The site on the cell division protein ZapA poses a mixed chemical problem: its β-strands place charged side chains right beside hydrophobic ones, along with backbone groups available for hydrogen bonding. A binder, here a nanobody, has to cover the greasy parts while offering partners to the polar ones. All structures and binding changes below come from a computational model that evaluates predicted interfaces, and none is measured.

Target: MSGLNDKKAYEFQIAGLPYRLKSSHDEQTVNELVQFVDQKMKQAMATTKSGSFQSAAVLAALNIAEELLLLRKRTHRELDILEERAMKLAQDLENSKVSKQGMAFEQSGRSERSPERSGS

Starting nanobody: EVQLVESGGGLVQAGGSLRLFCAASGFTFRNAFVAWLRQAPGKRREWVAYISDGGNTLYADSVRDRFTISRDNAKNTVSLQMNSLKPEDTAIYFCAAKEDTDDELTNIRLDAAHWGQGTQVTVSS

Folding the sequences together gives this model.
Amino acid sequence: MSGLNDKKAYEFQIAGLPYRLKSSHDEQTVNELVQFVDQKMKQAMATTKSGSFQSAAVLAALNIAEELLLLRKRTHRELDILEERAMKLAQDLENSKVSKQGMAFEQSGRSERSPERSGS
Amino acid sequence: EVQLVESGGGLVQAGGSLRLFCAASGFTFRNAFVAWLRQAPGKRREWVAYISDGGNTLYADSVRDRFTISRDNAKNTVSLQMNSLKPEDTAIYFCAAKEDTDDELTNIRLDAAHWGQGTQVTVSS
């Protein structure tokens, strides 16, 4: 939430309870936030013994934080993999340049002494 | 000084209708949201309907399409039209209000600043 002069009031329900939120986000963003939190609250309320709204809210917050942490871990792992592939590609391209320069010298000075046979 | 007074409760047969009124005094009504809540014997108080200072409305699932909340800022009143009443609608109905504030989030059920004493609605089968 940011910007005091940009805030609008929104009314909605979370877990069947009515709320009023003042936010600088547009209606679409607020609706997405509300829908996501509503789902987490309903899930948490289904699992709490007491049916306490406060306990369900803490559980919902913990579940959201867990999803965020897992997403951060997955994103870091994927970025590491992409970085490794980029480094390998750059190395392969550089090795190909060196190999082509060496082959060009051998081809230009070739005689009956053929270059050694090598794999591809 | 600040008062909310509910009226219009009574005994009605299932399928019937009632209209509740909430009369407000002692605060700036036009800038307040108003909610109706109800409490049945042995149950927790639950919200029923809400109307913002701007006239936006919300309804609990259990009463949607049967109840209609409206406000009259000139008379400082809110009404709740209750149609197609069921025995499970039997409860004490409370009017609650809160003037708009700078708070980022308001829980309409828990954060109401002013409450009425309630009016009994009994729906017989």

Numbering runs sequentially along each chain, with no antibody scheme. At the start, the nanobody's CDR3 pairs with the backbone of target Pro18, Arg20 and Lys22. CDR2 meets target Glu11 through Gln13, and binder Asp53 and Asp100 supply salt bridges.

## Variant 1: CDR1 and CDR3

F33Y/N107D/R109S is predicted to improve binding greatly. Binder Tyr33 grazes target Arg20, whereas Phe33 has no lasting contact. Asp107 still rests on target Tyr19 but lacks the asparagine's hydrogen bond to it. Ser109 settles against target Pro18, where Arg109 only brushes that residue and Leu17.

A smaller side chain at 109 may allow a closer fit, and the more negative charge may suit this basic strand, but the effects cannot be separated. All three mutations carry forward.

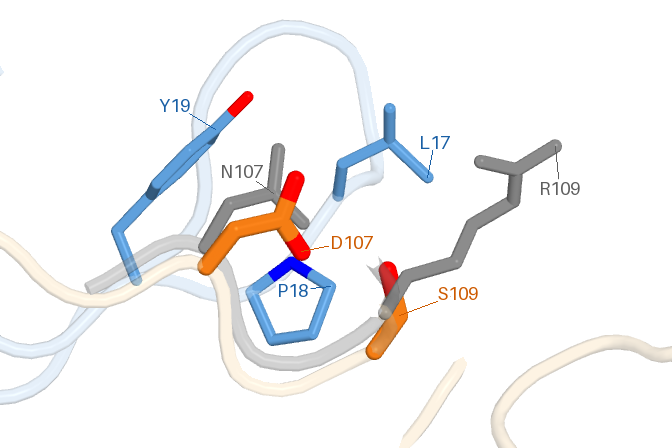
N107D/R109S near target Leu17, Pro18 and Tyr19, with old side chains gray, new ones orange and target residues blue. Each close-up shows one of several predicted models, with close polar atoms joined by dashes; the text goes by what most predictions agree on, which may be fewer bonds.

## Variant 2: positions 105, 106 and 109

Compared with the best design so far, L105F/T106Y/S109N is predicted to impair binding. Phe105 covers target Tyr19 and Leu21 as leucine does, and Asn109 stays on target Pro18. Tyr106 keeps the backbone hydrogen bond to target Arg20 and adds packing there, while binder Glu104 gains a salt bridge to target Lys7. These added contacts do not explain the setback, and the set is dropped.

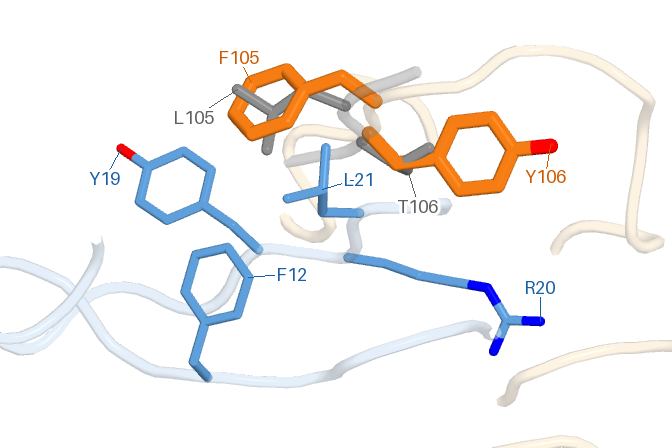
L105F/T106Y with target Phe12, Tyr19, Arg20 and Leu21.

## Variant 3: position 52

S52Q is predicted to impair binding severely. Ser52 lightly touches target Glu11 and Arg20, while glutamine hydrogen-bonds to Arg20. That arginine already has binder partners, so the longer side chain may crowd an established polar network. Serine stays.

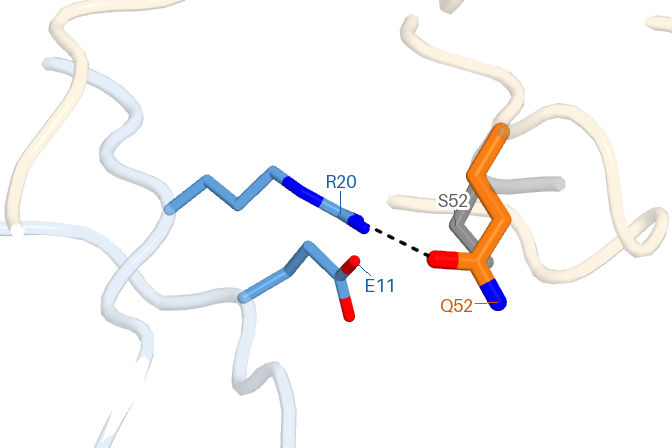
S52Q beside target Glu11 and Arg20.

## Variant 4: position 106

On its own, T106F is predicted to impair binding. The backbone hydrogen bond to target Arg20 survives, and the ring adds packing against that residue. Threonine is retained; its β-branched shape may better support the extended backbone needed for strand pairing.

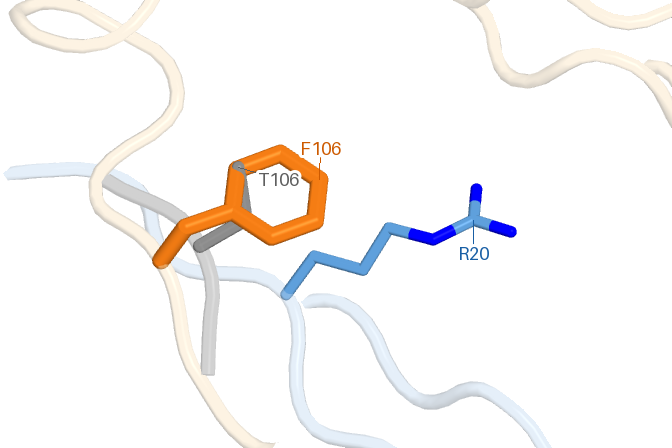
T106F next to target Arg20.

## Variant 5: CDR2 and CDR3

The combination D53Y/T106L/D107F is predicted to impair binding. Tyr53 gives up the aspartate's salt bridge to target Arg20 and finds no steady replacement. Leu106 adds packing on that arginine, and Phe107 spreads from target Tyr19 onto Leu17 and Pro18. Binder Thr101 and Asp103 also gain backbone hydrogen bonds to target Arg20. The lost charge pair or the loss of Thr106 could outweigh these gains, and none of the mutations is kept.

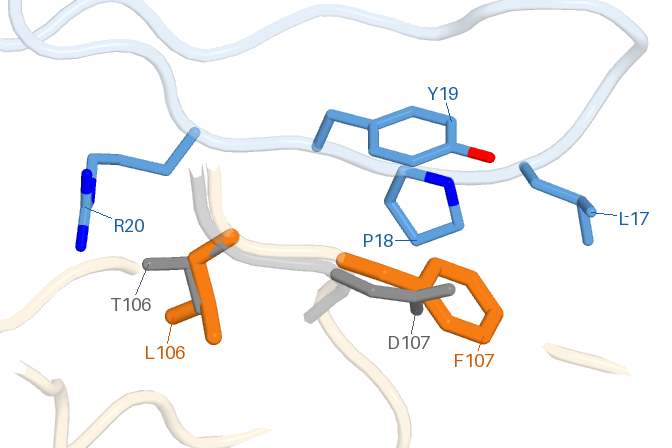
T106L/D107F along target Leu17, Pro18, Tyr19 and Arg20.

## Variant 6: position 58

L58R is predicted to impair binding sharply. Leu58 lies against target Glu11 and Phe12, but with arginine the complex cannot be modelled reliably. A long, charged side chain may fit this packing site poorly despite the nearby glutamate, so leucine remains.

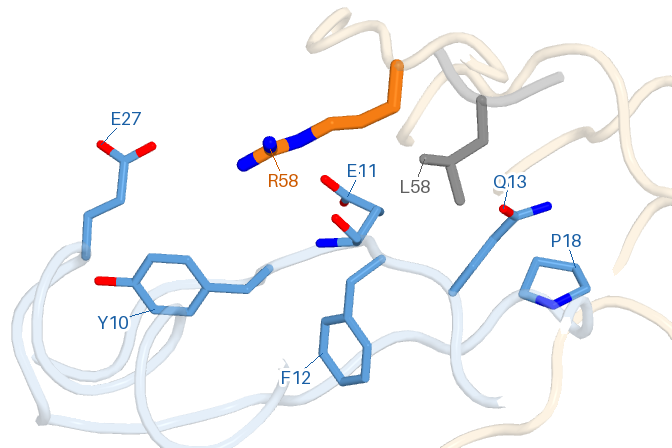
L58R with target residues including Glu11, Phe12, Gln13 and Pro18.

## Variant 7: positions 98, 107 and 110

With K98V/D107N/L110R, predicted binding is essentially unchanged. Positions 98 and 110 make no steady target contact before or after. Asn107 restores the hydrogen bond to target Tyr19, and binder Tyr33 leans on target Arg20. This suggests that either asparagine or aspartate can serve at 107, although opposing effects could cancel. The set is not adopted.

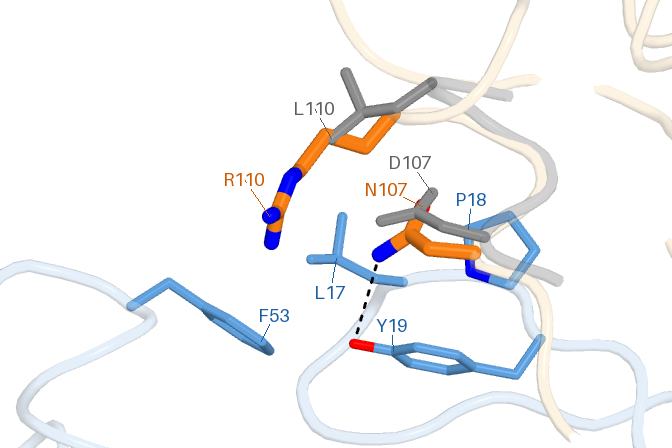
D107N/L110R with target Leu17, Pro18, Tyr19 and Phe53.

## Variant 8: position 59

Y59L leaves predicted binding about the same. Both residues make a backbone hydrogen bond to target Gln13, which probably explains why the side chain matters little. The design keeps Tyr59.

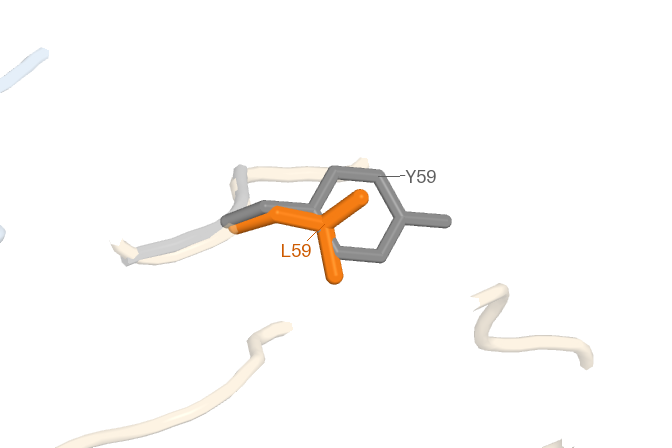
Y59L, with no target residue close enough to draw.

## Variant 9: position 108

I108H is predicted to impair binding. Ile108 pairs with the backbone of target Pro18 and lies across Pro18, Tyr19 and Arg20. Histidine keeps only the Arg20 packing. A flat, polar ring seems a poor substitute for a branched hydrocarbon here, and it is discarded.

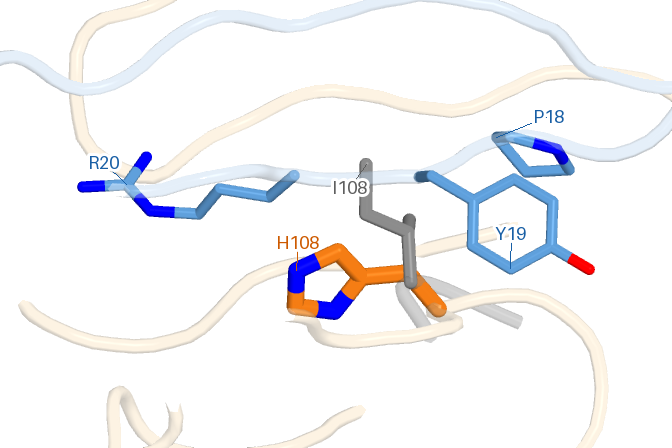
I108H facing target Pro18, Tyr19 and Arg20.

## Variant 10: position 33

For Y33R, the prediction is strongly impaired binding. Where tyrosine just reaches target Arg20, Arg33 presses against it and brings two positive charges together. Binder Ile108 also loses its packing on target Tyr19. Repulsion is a likely cause, and Tyr33 stays.

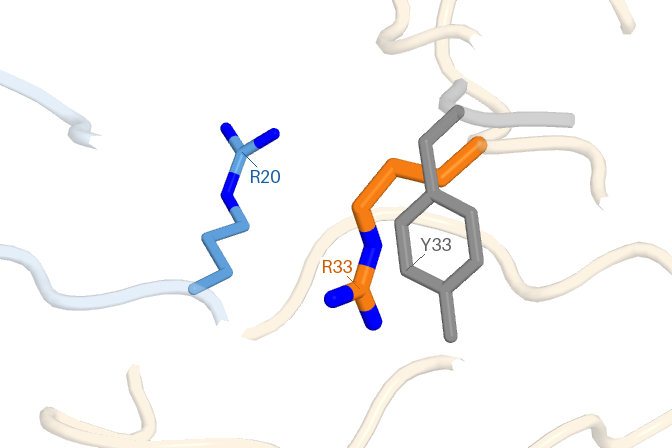
Y33R beside target Arg20.

## Variant 11: CDR1 and CDR2

Together, Y33Q/Y50H/L58M are predicted to impair binding. Gln33 rests on target Arg20, and Met58 adds target Pro18 to the leucine's contacts. However, Tyr50 hydrogen-bonds to target Glu11 and Arg20, whereas His50 merely skims Glu11. Binder Ile108 also loses its backbone bond to target Pro18 and its packing on Pro18 and Tyr19. These losses plausibly dominate, though no single mutation can be blamed. The set is dropped.

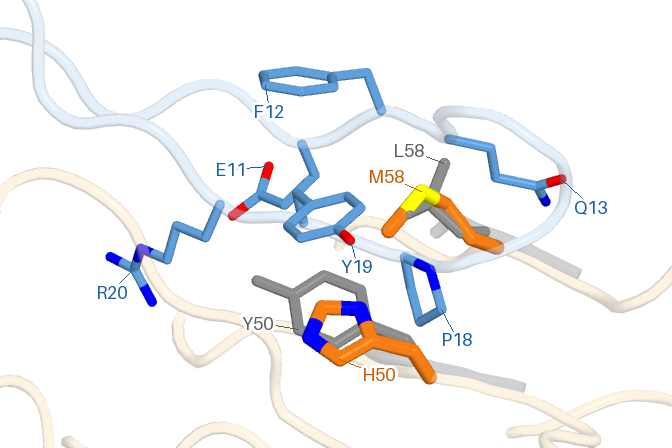
Y50H/L58M with target Glu11 through Gln13 and Pro18 through Arg20.

## Variant 12: position 110

L110G is predicted to improve binding. Neither residue holds a steady contact with the target, so contacts offer no explanation. Glycine might let CDR3 turn with less strain as it leaves the interface. This becomes the best design so far, and Gly110 carries forward.

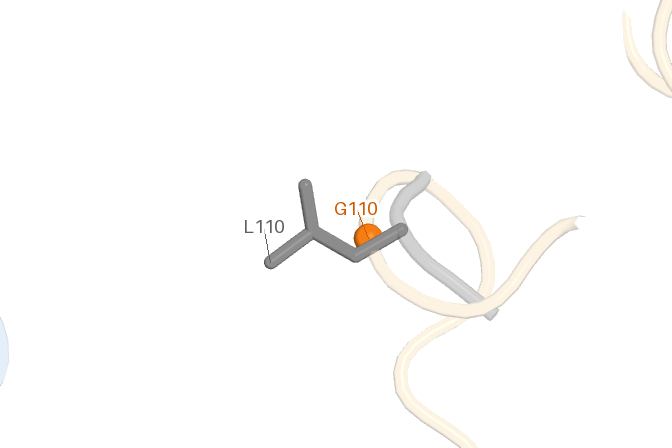
L110G, with no target residue near enough to show.

## Variant 13: position 108

I108Y is predicted to impair binding markedly. Tyrosine preserves the isoleucine's contacts and adds a hydrogen bond to target Arg20, but binder Asp53 loses its salt bridge to the same residue. The larger ring may disturb the arginine, trading a charge pair for a less valuable bond. Isoleucine is kept.

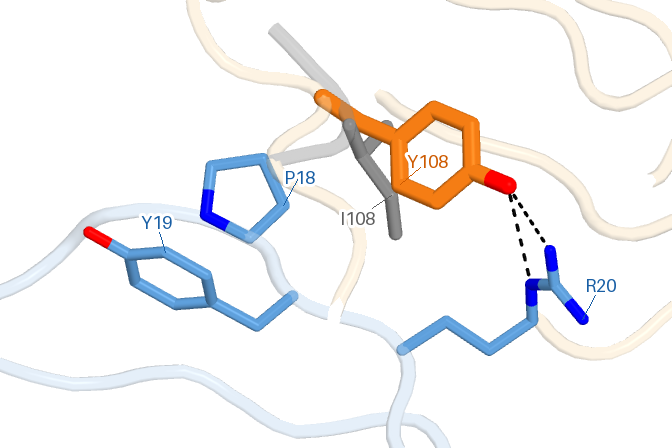
I108Y against target Pro18, Tyr19 and Arg20.

## Variant 14: position 58

L58M alone makes no appreciable difference to predicted binding. Methionine covers target Glu11, Phe12 and Pro18 just as leucine does in this design, consistent with a site that accepts medium-sized hydrophobic residues. It also hints that the setback in variant 11 comes from the other mutations. Leu58 remains.

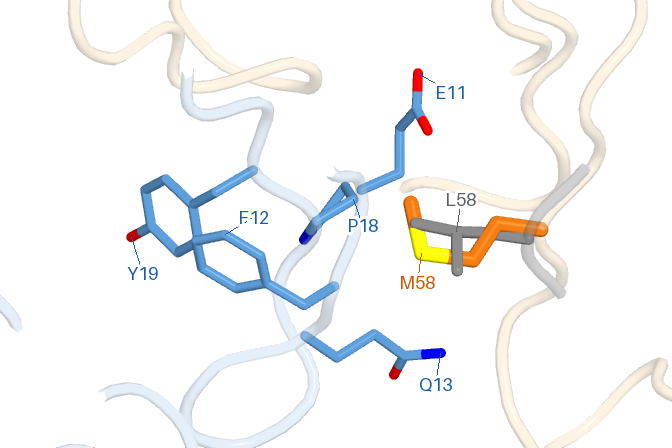
L58M among target Glu11, Phe12, Gln13, Pro18 and Tyr19.

## Variant 15: positions 104, 105 and 108

E104Q/L105Y/I108W is predicted to impair binding heavily. The original residues pair with the backbone of target Lys22 and Pro18 and cover Tyr19 and Leu21, while the variant yields no trustworthy arrangement to compare. Excess bulk at 108 would fit the other ring substitutions there, but that is only an inference. All three are discarded.

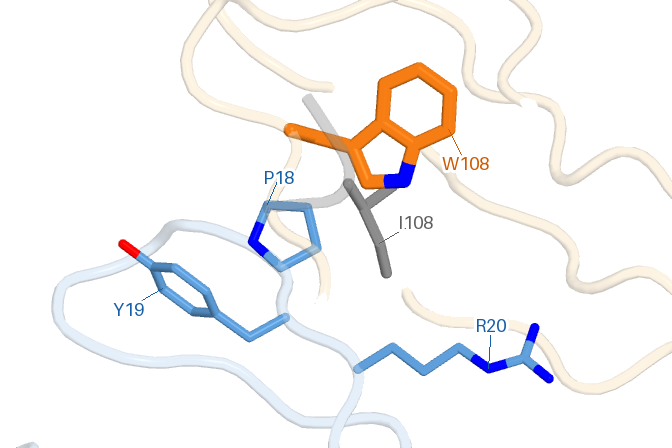
I108W with target Pro18, Tyr19 and Arg20.

## Variant 16: position 109

S109Y is predicted to impair binding by a wide margin. Both residues sit on target Pro18, and binder Tyr33 even gains packing on target Arg20, so the contacts leave the result unexplained. Limited room at 109 would be consistent with variants 1 and 2. Serine stays.

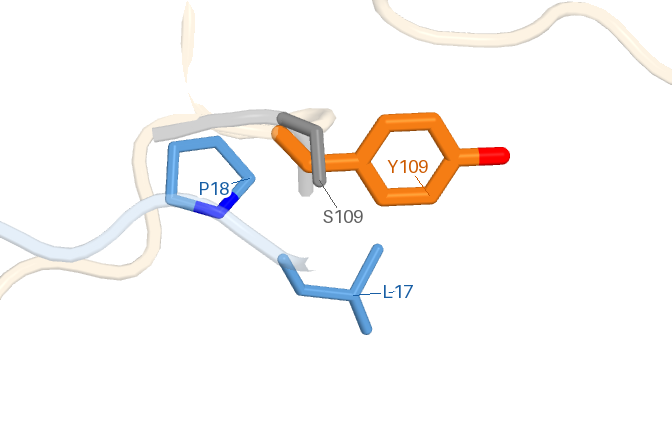
S109Y near target Leu17 and Pro18.

## Variant 17: position 107

With D107K, predicted binding is greatly impaired. Lysine still rests on target Tyr19. Elsewhere, binder Asn56 loses its hydrogen bond to target Glu11, although binder Tyr33 and Tyr50 gain contacts with target Arg20. Reversing the charge beside a basic strand may be the cost, and Asp107 is retained.

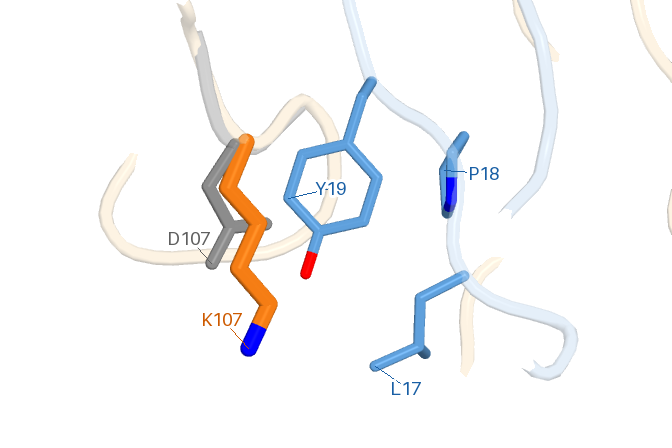
D107K alongside target Leu17, Pro18 and Tyr19.

## What this target wants

The best design overall is variant 12, carrying F33Y/N107D/R109S/L110G. It is predicted to bind far better than the starting nanobody, with moderate confidence in the modelled interface.

Final nanobody: EVQLVESGGGLVQAGGSLRLFCAASGFTFRNAYVAWLRQAPGKRREWVAYISDGGNTLYADSVRDRFTISRDNAKNTVSLQMNSLKPEDTAIYFCAAKEDTDDELTDISGDAAHWGQGTQVTVSS

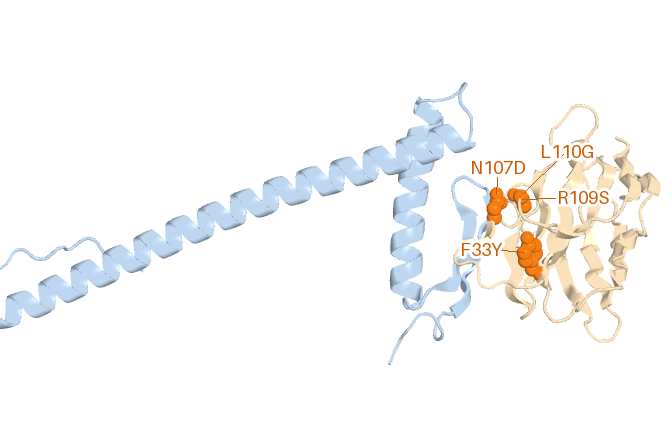
The final complex, with the target pale blue, the binder pale orange and side chains that differ from the start as orange spheres.

The predictions favor a CDR3 that pairs with the target's backbone through binder Glu104, Thr106 and Ile108. Binder Leu105 and Ile108 provide aliphatic cover over target Pro18, Tyr19 and Leu21. The rest of this stretch does best with aspartate or asparagine at 107, a small serine at 109 and glycine at 110.

Around it, the favored design keeps acidic Asp53 and Asp100 facing target Arg20, with Asp100 also reaching Lys22. Binder Tyr50 and Asn56 hydrogen-bond to target Glu11, and framework Trp47 covers target Gln13 and Pro18. Binder position 58 suits leucine or methionine, 52 does better small, and 59 tolerates leucine.

The predictions argue against positive charge at binder positions 33, 58 and 107, and against rings at 106, 108 and 109. They also favor preserving the existing network around target Arg20, since several variants add a contact there and still lose predicted binding.